Designing a nanobody against PsbQ

A phenylalanine on a helix, flanked by a tryptophan and a methionine, marks this site on PsbQ, a photosystem II protein from cyanobacteria. The binder is a nanobody of 121 residues. All structures and outcomes here are computed, and none has been checked by experiment.

Target sequence: MLRVPGVVADLTTSLTVEEKVAFRRQSIRVMKEQFELATVAAKAQDYAIARDNFFVPGRRIWFMFGGTIKRQSPTLYEPLQSRLNRINTSLGQSRPQQNALMSDLQEVNRLMQQAVTTSDANL

Starting binder: QVQLVESGGGLVQAGGSLRLSCAASGFTFSIADMWWYRQAPGKEREWVAAINAEDGDTWYADSVKGRFTISRDNAKNTVYLQMNSLKPEDTAVYYCNVAELRRDGRFRDYWGQGTQVTVSA

Backbone model:
């Protein structure tokens, strides 16, 4: 069920405990991918695309699954939340500070890779 | 089939309170994060509040933080929005939302029909 490419989980499907765990893990991977897409767009200074990937899919997924990171890896959660808040403020401006934004995005990407690794180990 | 049914809207004077409810069915409620959105006349739908299914963490739009409280009751498949210190600018149709997350990071959203909240001066 949860191995279907392009679909994380169908809300209409009853899920076992194992399937719920796989859904959470896959959602963390999707979140990482969305932050990477926002980073690519921000590097190209396409801030409209960076905002689209950061706010709607990235921040919404973070809300859904950031609690998983908080429970499994609290030392990753605090720096991630701090950096995501800074990026949120920066991308809310018409002209983001490019070097600071890129530094924050690159650090989020590094920390998210650790979160993926930790999520896999704890499952 | 996913169903979301909002209730509890009404007319209230500024400074008053309302509690909205959203009854959910057709999906595994206990694993689904729930959102509230609102849409004022002539404006785009805007996010208001969210509640995480796993740990109960909440997140609010700046315009409602400190006045609104989202909560959930998994036994009743219901999400709530307690709205205090209401202002005329809170006047809107309030929508409950649940979403499927696709692998490409896009959401498929499901919406209720909405419940009208009107706050008079």
């Amino acid at each position: 069920m949860l191995r279907v490419p392009g679909v994380v989980a169908d809300l209409t499907t009853s899920l076992t405990v194992e399937e719920k765990v796989a859904f959470r893990r896959q959602s963390i991977r999707v979140m990482k991918e969305q932050f990477e897409l926002a980073t690519v767009a921000a590097k190209a200074q396409d801030y409209a695309i960076a905002r689209d990937n950061f706010f709607v899919p990235g921040r919404r997924i973070w809300f859904m699954f950031g609690g998983t990171i908080k429970r499994q890896s609290p030392t990753l959660y605090e720096p991630l939340q701090s950096r995501l808040n800074r990026i949120n403020t920066s991308l809310g401006q018409s002209r983001p500070q490019q070097n600071a934004l890129m530094s924050d995005l690159q650090e989020v990407n590094r920390l998210m890779q650790q979160a993926v690794t930790t999520s896999d180990a704890n499952l | 089939q996913v169903q979301l049914v909002e209730s509890g809207g009404g007319l209230v004077q500024a400074g008053g309170s309302l509690r909205l409810s959203c009854a959910a069915s057709g999906f595994t409620f206990s694993i689904a994060d729930m959102w509230w959105y609102r849409q004022a006349p002539g404006k785009e739908r805007e996010w208001v509040a969210a509640i995480n299914a796993e740990d109960g963490d909440t997140w609010y739009a700046d315009s409602v933080k400190g006045r609104f409280t989202i909560s959930r009751d998994n036994a009743k498949n219901t999400v709530y929005l307690q709205m205090n210190s209401l202002k005329p600018e809170d006047t809107a149709v309030y929508y409950c939302n649940v979403a499927e997350l696709r692998r490409d990071g896009r959401f498929r959203d499901y919406w209720g029909q909405g419940t009208q909240v009107t706050v008079s001066a």

Numbering runs sequentially along each chain, without an antibody scheme. At the start, the binder's Trp35, Ala50, Asn52 and Trp59 gather around that phenylalanine, the target's Phe63, while the CDR3 loop reaches the target's Leu11, Arg60 and Ile61. Each variant makes swaps in the reference, the best binder so far, and is compared with it.

1. Is N52R predicted to strengthen or weaken binding? Prediction: neither; it stays about the same, and the reference stands. In CDR2, Asn52 hydrogen-bonds to the target backbone at Phe63 and Met64. Arginine bonds to it at Trp62 and Phe63, and also reaches the target's Tyr77. The binder shifts and its Glu100 loses a backbone bond to the target's Leu11, so gains and losses may cancel.

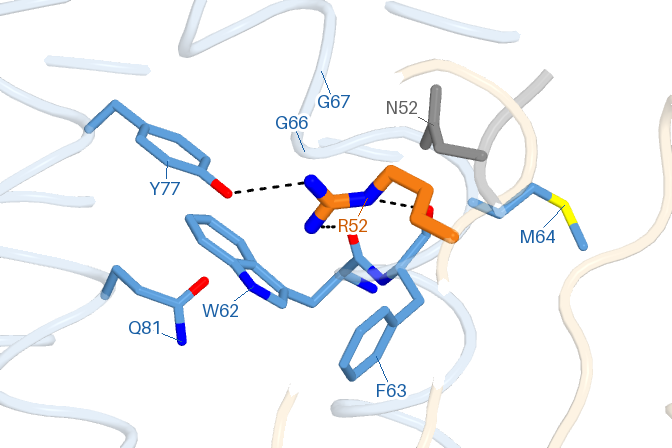
N52R near the target's Trp62, Phe63 and Tyr77, with the old side chain gray, the new one orange and target residues blue. The close-ups each come from a single predicted structure, whose polar contacts are dashed; some don't hold up in repeat predictions, and the text doesn't count them.

2. Is D33I+E54Y predicted to improve on the reference? Prediction: no, a step backward. Asp33 in CDR1 touches the target's Met64, and Glu54 in CDR2 forms salt bridges with the target's Arg24 and Arg71. The variant has no reliable modelled placement. Tyrosine cannot form those bridges, a plausible cost, but the swaps cannot be judged separately.

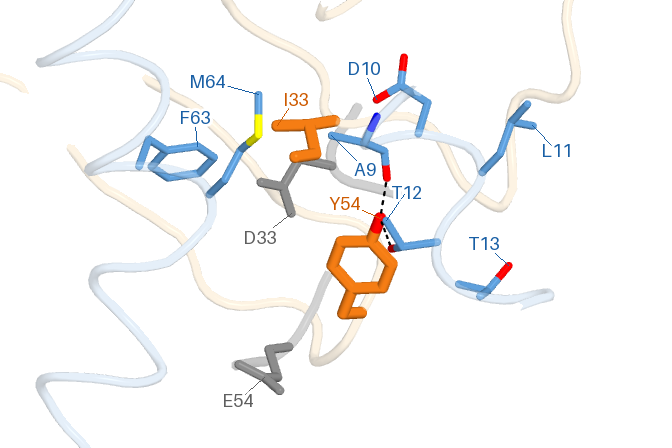
D33I+E54Y, shown with target residues including Leu11, Phe63 and Met64.

3. With N52R+A99P, would the modelled complex be more or less stable? Prediction: more stable, and both swaps enter the reference. Arg52 keeps a backbone bond to the target's Phe63, despite lying near the like charge of the target's Lys70. In CDR3, Pro99 only grazes the target's Arg60, much as alanine does. The binder shifts, bringing its Trp35 and Trp47 against the target's Arg59. Since N52R alone changes little, proline appears to make the difference, perhaps by stiffening the loop.

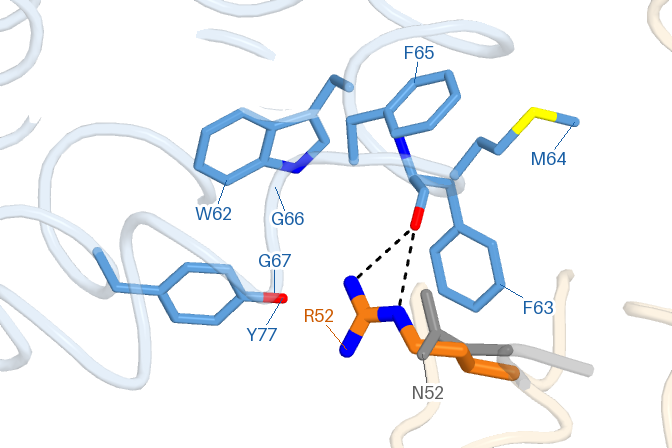
N52R beside the target's Phe63, Gly66 and Gly67.

4. Is G105F expected to increase affinity? Prediction: yes, an increase, and Phe105 joins the reference. Gly105 in CDR3 makes no lasting contact, whereas phenylalanine lies against the target's Phe23, Gln26, Ser27 and Val30. Covering this partly hydrophobic helix face probably explains the gain.

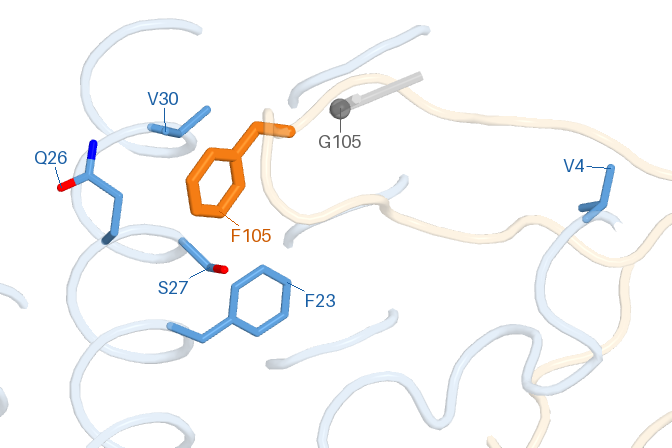
G105F with the target's Phe23, Gln26, Ser27 and Val30.

5. Could R52T give the binder a tighter predicted hold? Prediction: no, a much looser one. Arg52 bonds to the backbone of the target's Phe63 and lies along Gly66 and Gly67 of the same helix. Threonine keeps only a contact with Phe63. Asparagine and arginine both bond to this backbone, so the short, branched threonine probably lacks the reach.

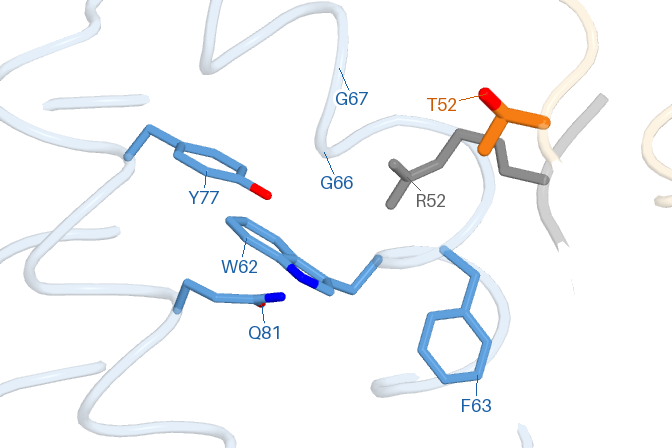
R52T near the target's Phe63, Gly66 and Gly67.

6. What does R52Y+D109E do to predicted binding strength? Prediction: it falls sharply. The swaps replace the backbone-bonding Arg52 and lengthen Asp109, the CDR3 partner in a salt bridge with the target's Arg60. No dependable arrangement emerges for the complex. A rigid ring may fit poorly at 52, or glutamate may misplace the charge at 109.

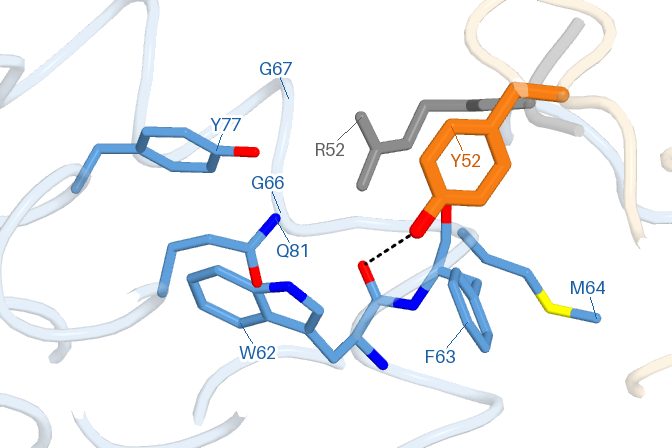
R52Y with the target's Trp62, Phe63 and Tyr77.

7. Is R102K+F105G predicted to strengthen or weaken binding? Prediction: to weaken it greatly. In CDR3, Arg102 only brushes the target's Phe23, and lysine makes no lasting contact. Glycine at 105 uncovers the target's Phe23, Gln26, Ser27 and Val30. Given variant 4, that is the likelier cause, though lysine may contribute.

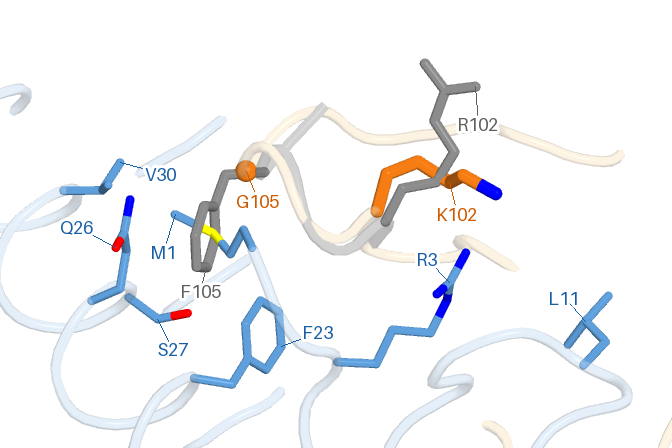
R102K+F105G near the target's Phe23, Gln26, Ser27 and Val30.

8. Does E54D+F105M come out ahead of the reference? Prediction: yes, an improvement, and both swaps are carried forward. The shorter Asp54 keeps the salt bridge to the target's Arg71 but no longer touches its Gly67. Met105 covers the same helix patch as phenylalanine. A flexible chain might settle there more comfortably, but the contacts do not explain the gain or assign it to either swap.

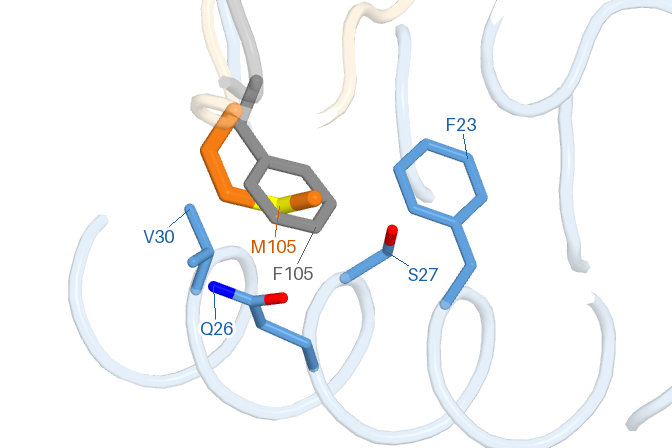
F105M with the target's Phe23, Gln26, Ser27 and Val30.

9. Would A50T+M105F make the modelled complex more or less stable? Prediction: far less stable. Ala50 in CDR2 rests against the target's Phe63, but threonine makes no steady contact here. The binder's Asp33 and Arg52 also stop packing against Phe63, although its Trp47 gains that contact. Phe105 touches the same residues as methionine, so disturbance around Phe63 may be the cost, whichever swap causes it.

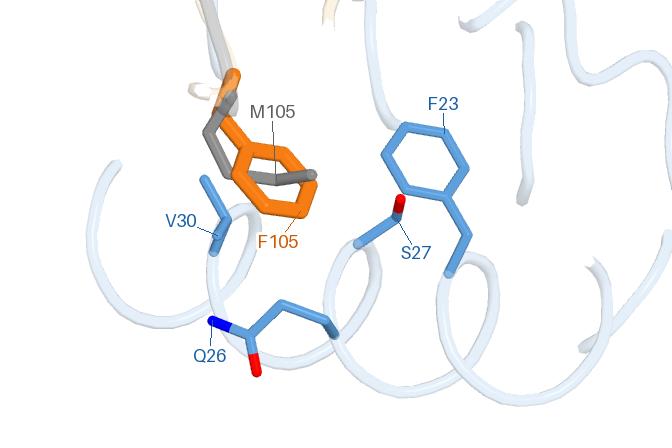
M105F beside the target's Phe23, Gln26, Ser27 and Val30.

10. Is T28P+D33S+M105F expected to raise affinity? Prediction: no, a decrease is expected. In CDR1, proline loses Thr28's faint contact with the target's Leu11, and Ser33 only skims the target's Phe63, which aspartate rests against. Phe105 covers the usual patch. The binder's Trp59 loses the target's Arg59, Trp62 and Asn85, while its Asp55 gains a salt bridge to the target's Lys70. No single swap can be blamed.

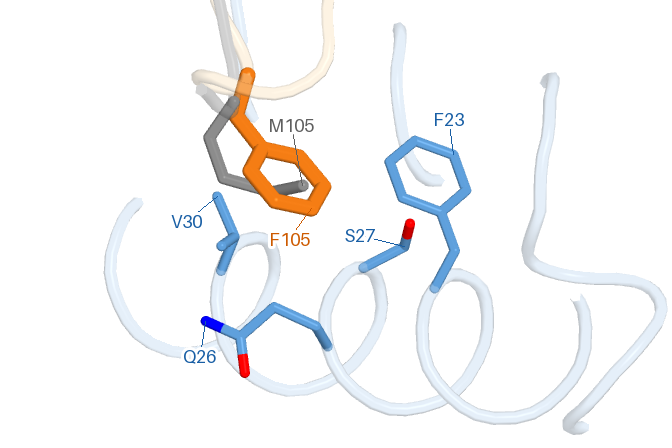
M105F and the target helix bearing Phe23, Gln26, Ser27 and Val30.

11. Could T28V+V98F tighten the predicted hold? Prediction: no, it loosens greatly. Val28 loses the light touch on the target's Leu11. In CDR3, Val98 has no steady contact, while phenylalanine reaches the target's Ala9 and Leu11. The binder's Phe107 trades the target's Pro57 for Met64. The added bulk may unsettle the loop, but the contacts leave so large a drop unexplained.

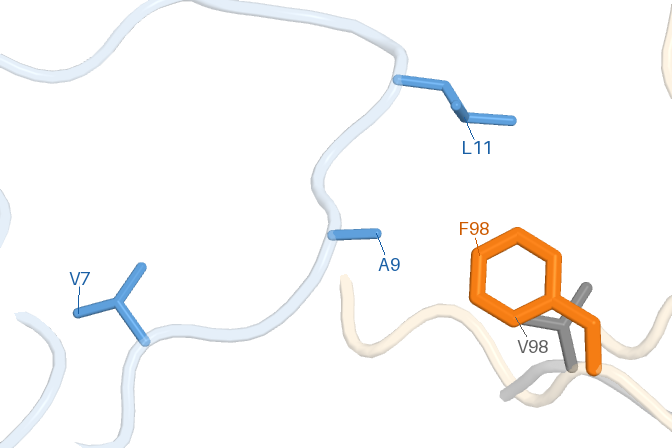
V98F near the target's Val7, Ala9 and Leu11.

12. How does R52S+M105Y affect predicted binding strength? Prediction: it drops steeply. The model cannot place this variant with confidence. Serine probably falls short of the target backbone at Phe63, as threonine does. Tyrosine also brings a polar hydroxyl to the position facing the target's Phe23 and Val30, so either swap could matter.

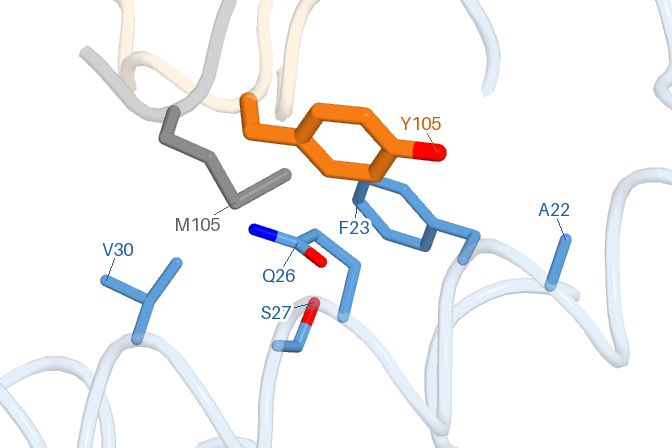
M105Y with the target's Ala22, Phe23, Gln26, Ser27 and Val30.

13. Is W35F+A50T+M105F predicted to strengthen or weaken binding? Prediction: to weaken it greatly. In CDR1, Trp35 touches the target's Arg60 and Phe63, while the smaller Phe35 keeps only Phe63. Thr50 touches Phe63 too, and Phe105 retains methionine's partners. As in variant 9, the binder's Asp33 and Arg52 stop packing against Phe63, which again suggests a poorer fit around that ring.

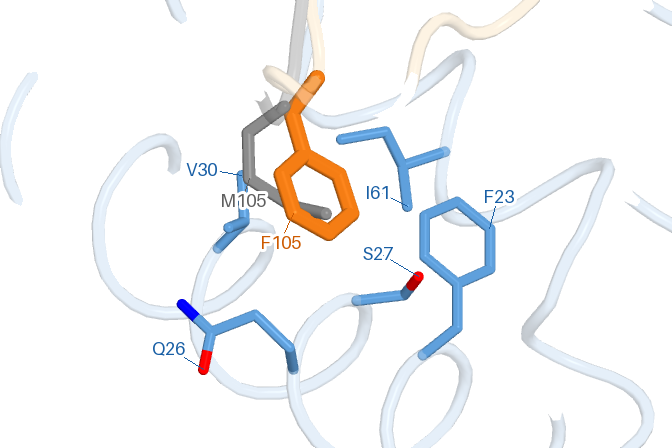
M105F near the target's Phe23, Ser27, Val30 and Ile61.

14. Is W35F alone predicted to improve on the reference? Prediction: no, a step backward. Phe35 again keeps the target's Phe63 but loses its Arg60, and the binder's Trp59 parts from the target's Arg59, Trp62 and Asn85. With these neighbours, the smaller ring seems unable to fill tryptophan's place.

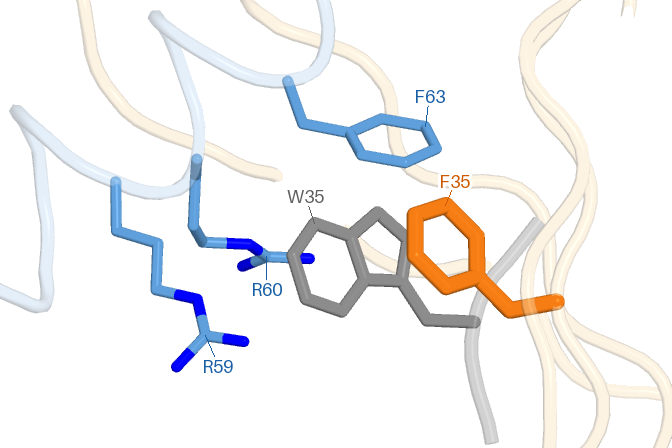
W35F with the target's Arg59, Arg60 and Phe63.

15. With D33S+W35F+A50T, would the modelled complex be more or less stable? Prediction: more stable, and all three swaps enter the reference. Ser33 touches the target's Met64, where aspartate touches Phe63. Phe35 now spans the target's Arg60, Phe63 and Met64, and Thr50 keeps alanine's contact with Phe63. The binder's Tyr37 gains a hydrogen bond to Arg60, its Trp47 meets Phe63, and its Arg52 bonds to the target backbone at Trp62. Its Trp59 suffers the same losses as in variant 14, so those need not be decisive. Each swap appears in an earlier losing variant, suggesting that these neighbours repack well as a set.

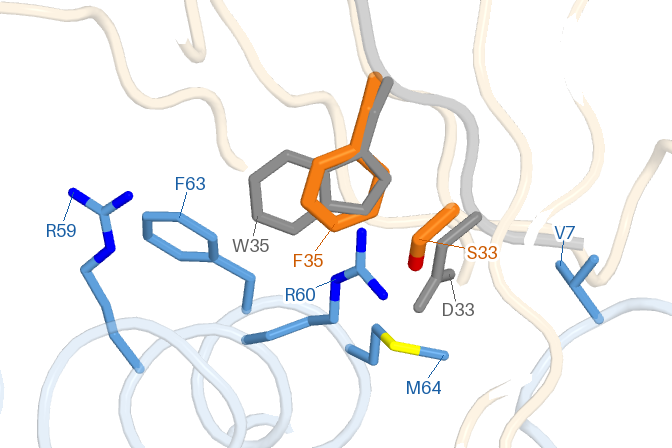
D33S+W35F near the target's Arg60, Phe63 and Met64.

16. Is P99F+R103L expected to increase affinity? Prediction: no, a large decrease is expected. In CDR3, Phe99 touches the target's Arg60 and Met64, as proline now does. Arg103 only grazes the target's Leu15 and Phe23, whereas leucine rests against both and against Leu11. However, the binder's Phe35 and Phe107 lose Met64. The new ring may crowd them, or the loop may miss proline's rigidity, but neither swap is tested alone.

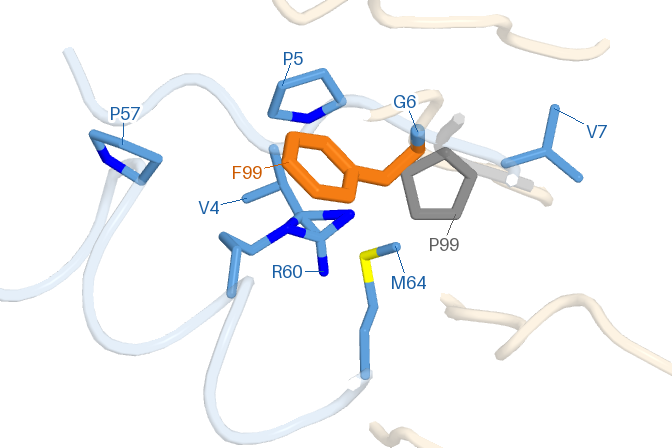
P99F with the target's Pro57, Arg60 and Met64.

The best design overall is variant 15, which carries D33S+W35F+A50T+N52R+E54D+A99P+G105M relative to the start. It is predicted to bind far better than the starting binder, and its interface is modelled with confidence.

Final binder: QVQLVESGGGLVQAGGSLRLSCAASGFTFSIASMFWYRQAPGKEREWVATIRADDGDTWYADSVKGRFTISRDNAKNTVYLQMNSLKPEDTAVYYCNVPELRRDMRFRDYWGQGTQVTVSA

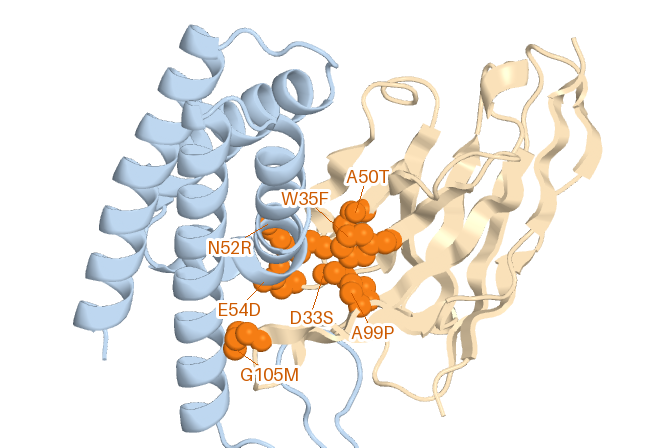
The final complex, with the target pale blue, the binder pale orange and side chains that differ from the start as orange spheres.

The predictions favor a binder that encloses the target's Phe63, here with Phe35, Trp47, Thr50, Arg52 and Trp59. Binder position 52 suits a polar side chain able to bond to the helix backbone. Ser33, Phe35 and Thr50 are favored together, although Phe35 alone is not.

In CDR3, the predictions favor proline at 99 and a sizeable hydrophobic side chain at 105 to cover the target's Phe23 and Val30. Methionine serves there in the best design, and every variant restoring phenylalanine alongside other swaps fares worse. The binder's Leu101 and Phe107 add nonpolar contacts, while its Asp54, Asp55, Asp57 and Asp109 pair with the target's Lys70, Arg71 and Arg60.

The predictions argue against threonine at binder position 52 and glycine at 105. With less certainty, since the swaps come in combination, they also disfavor serine or tyrosine at 52, loss of the acid at 54, and bulky rings at 98 or 99, even in variants that gain contacts.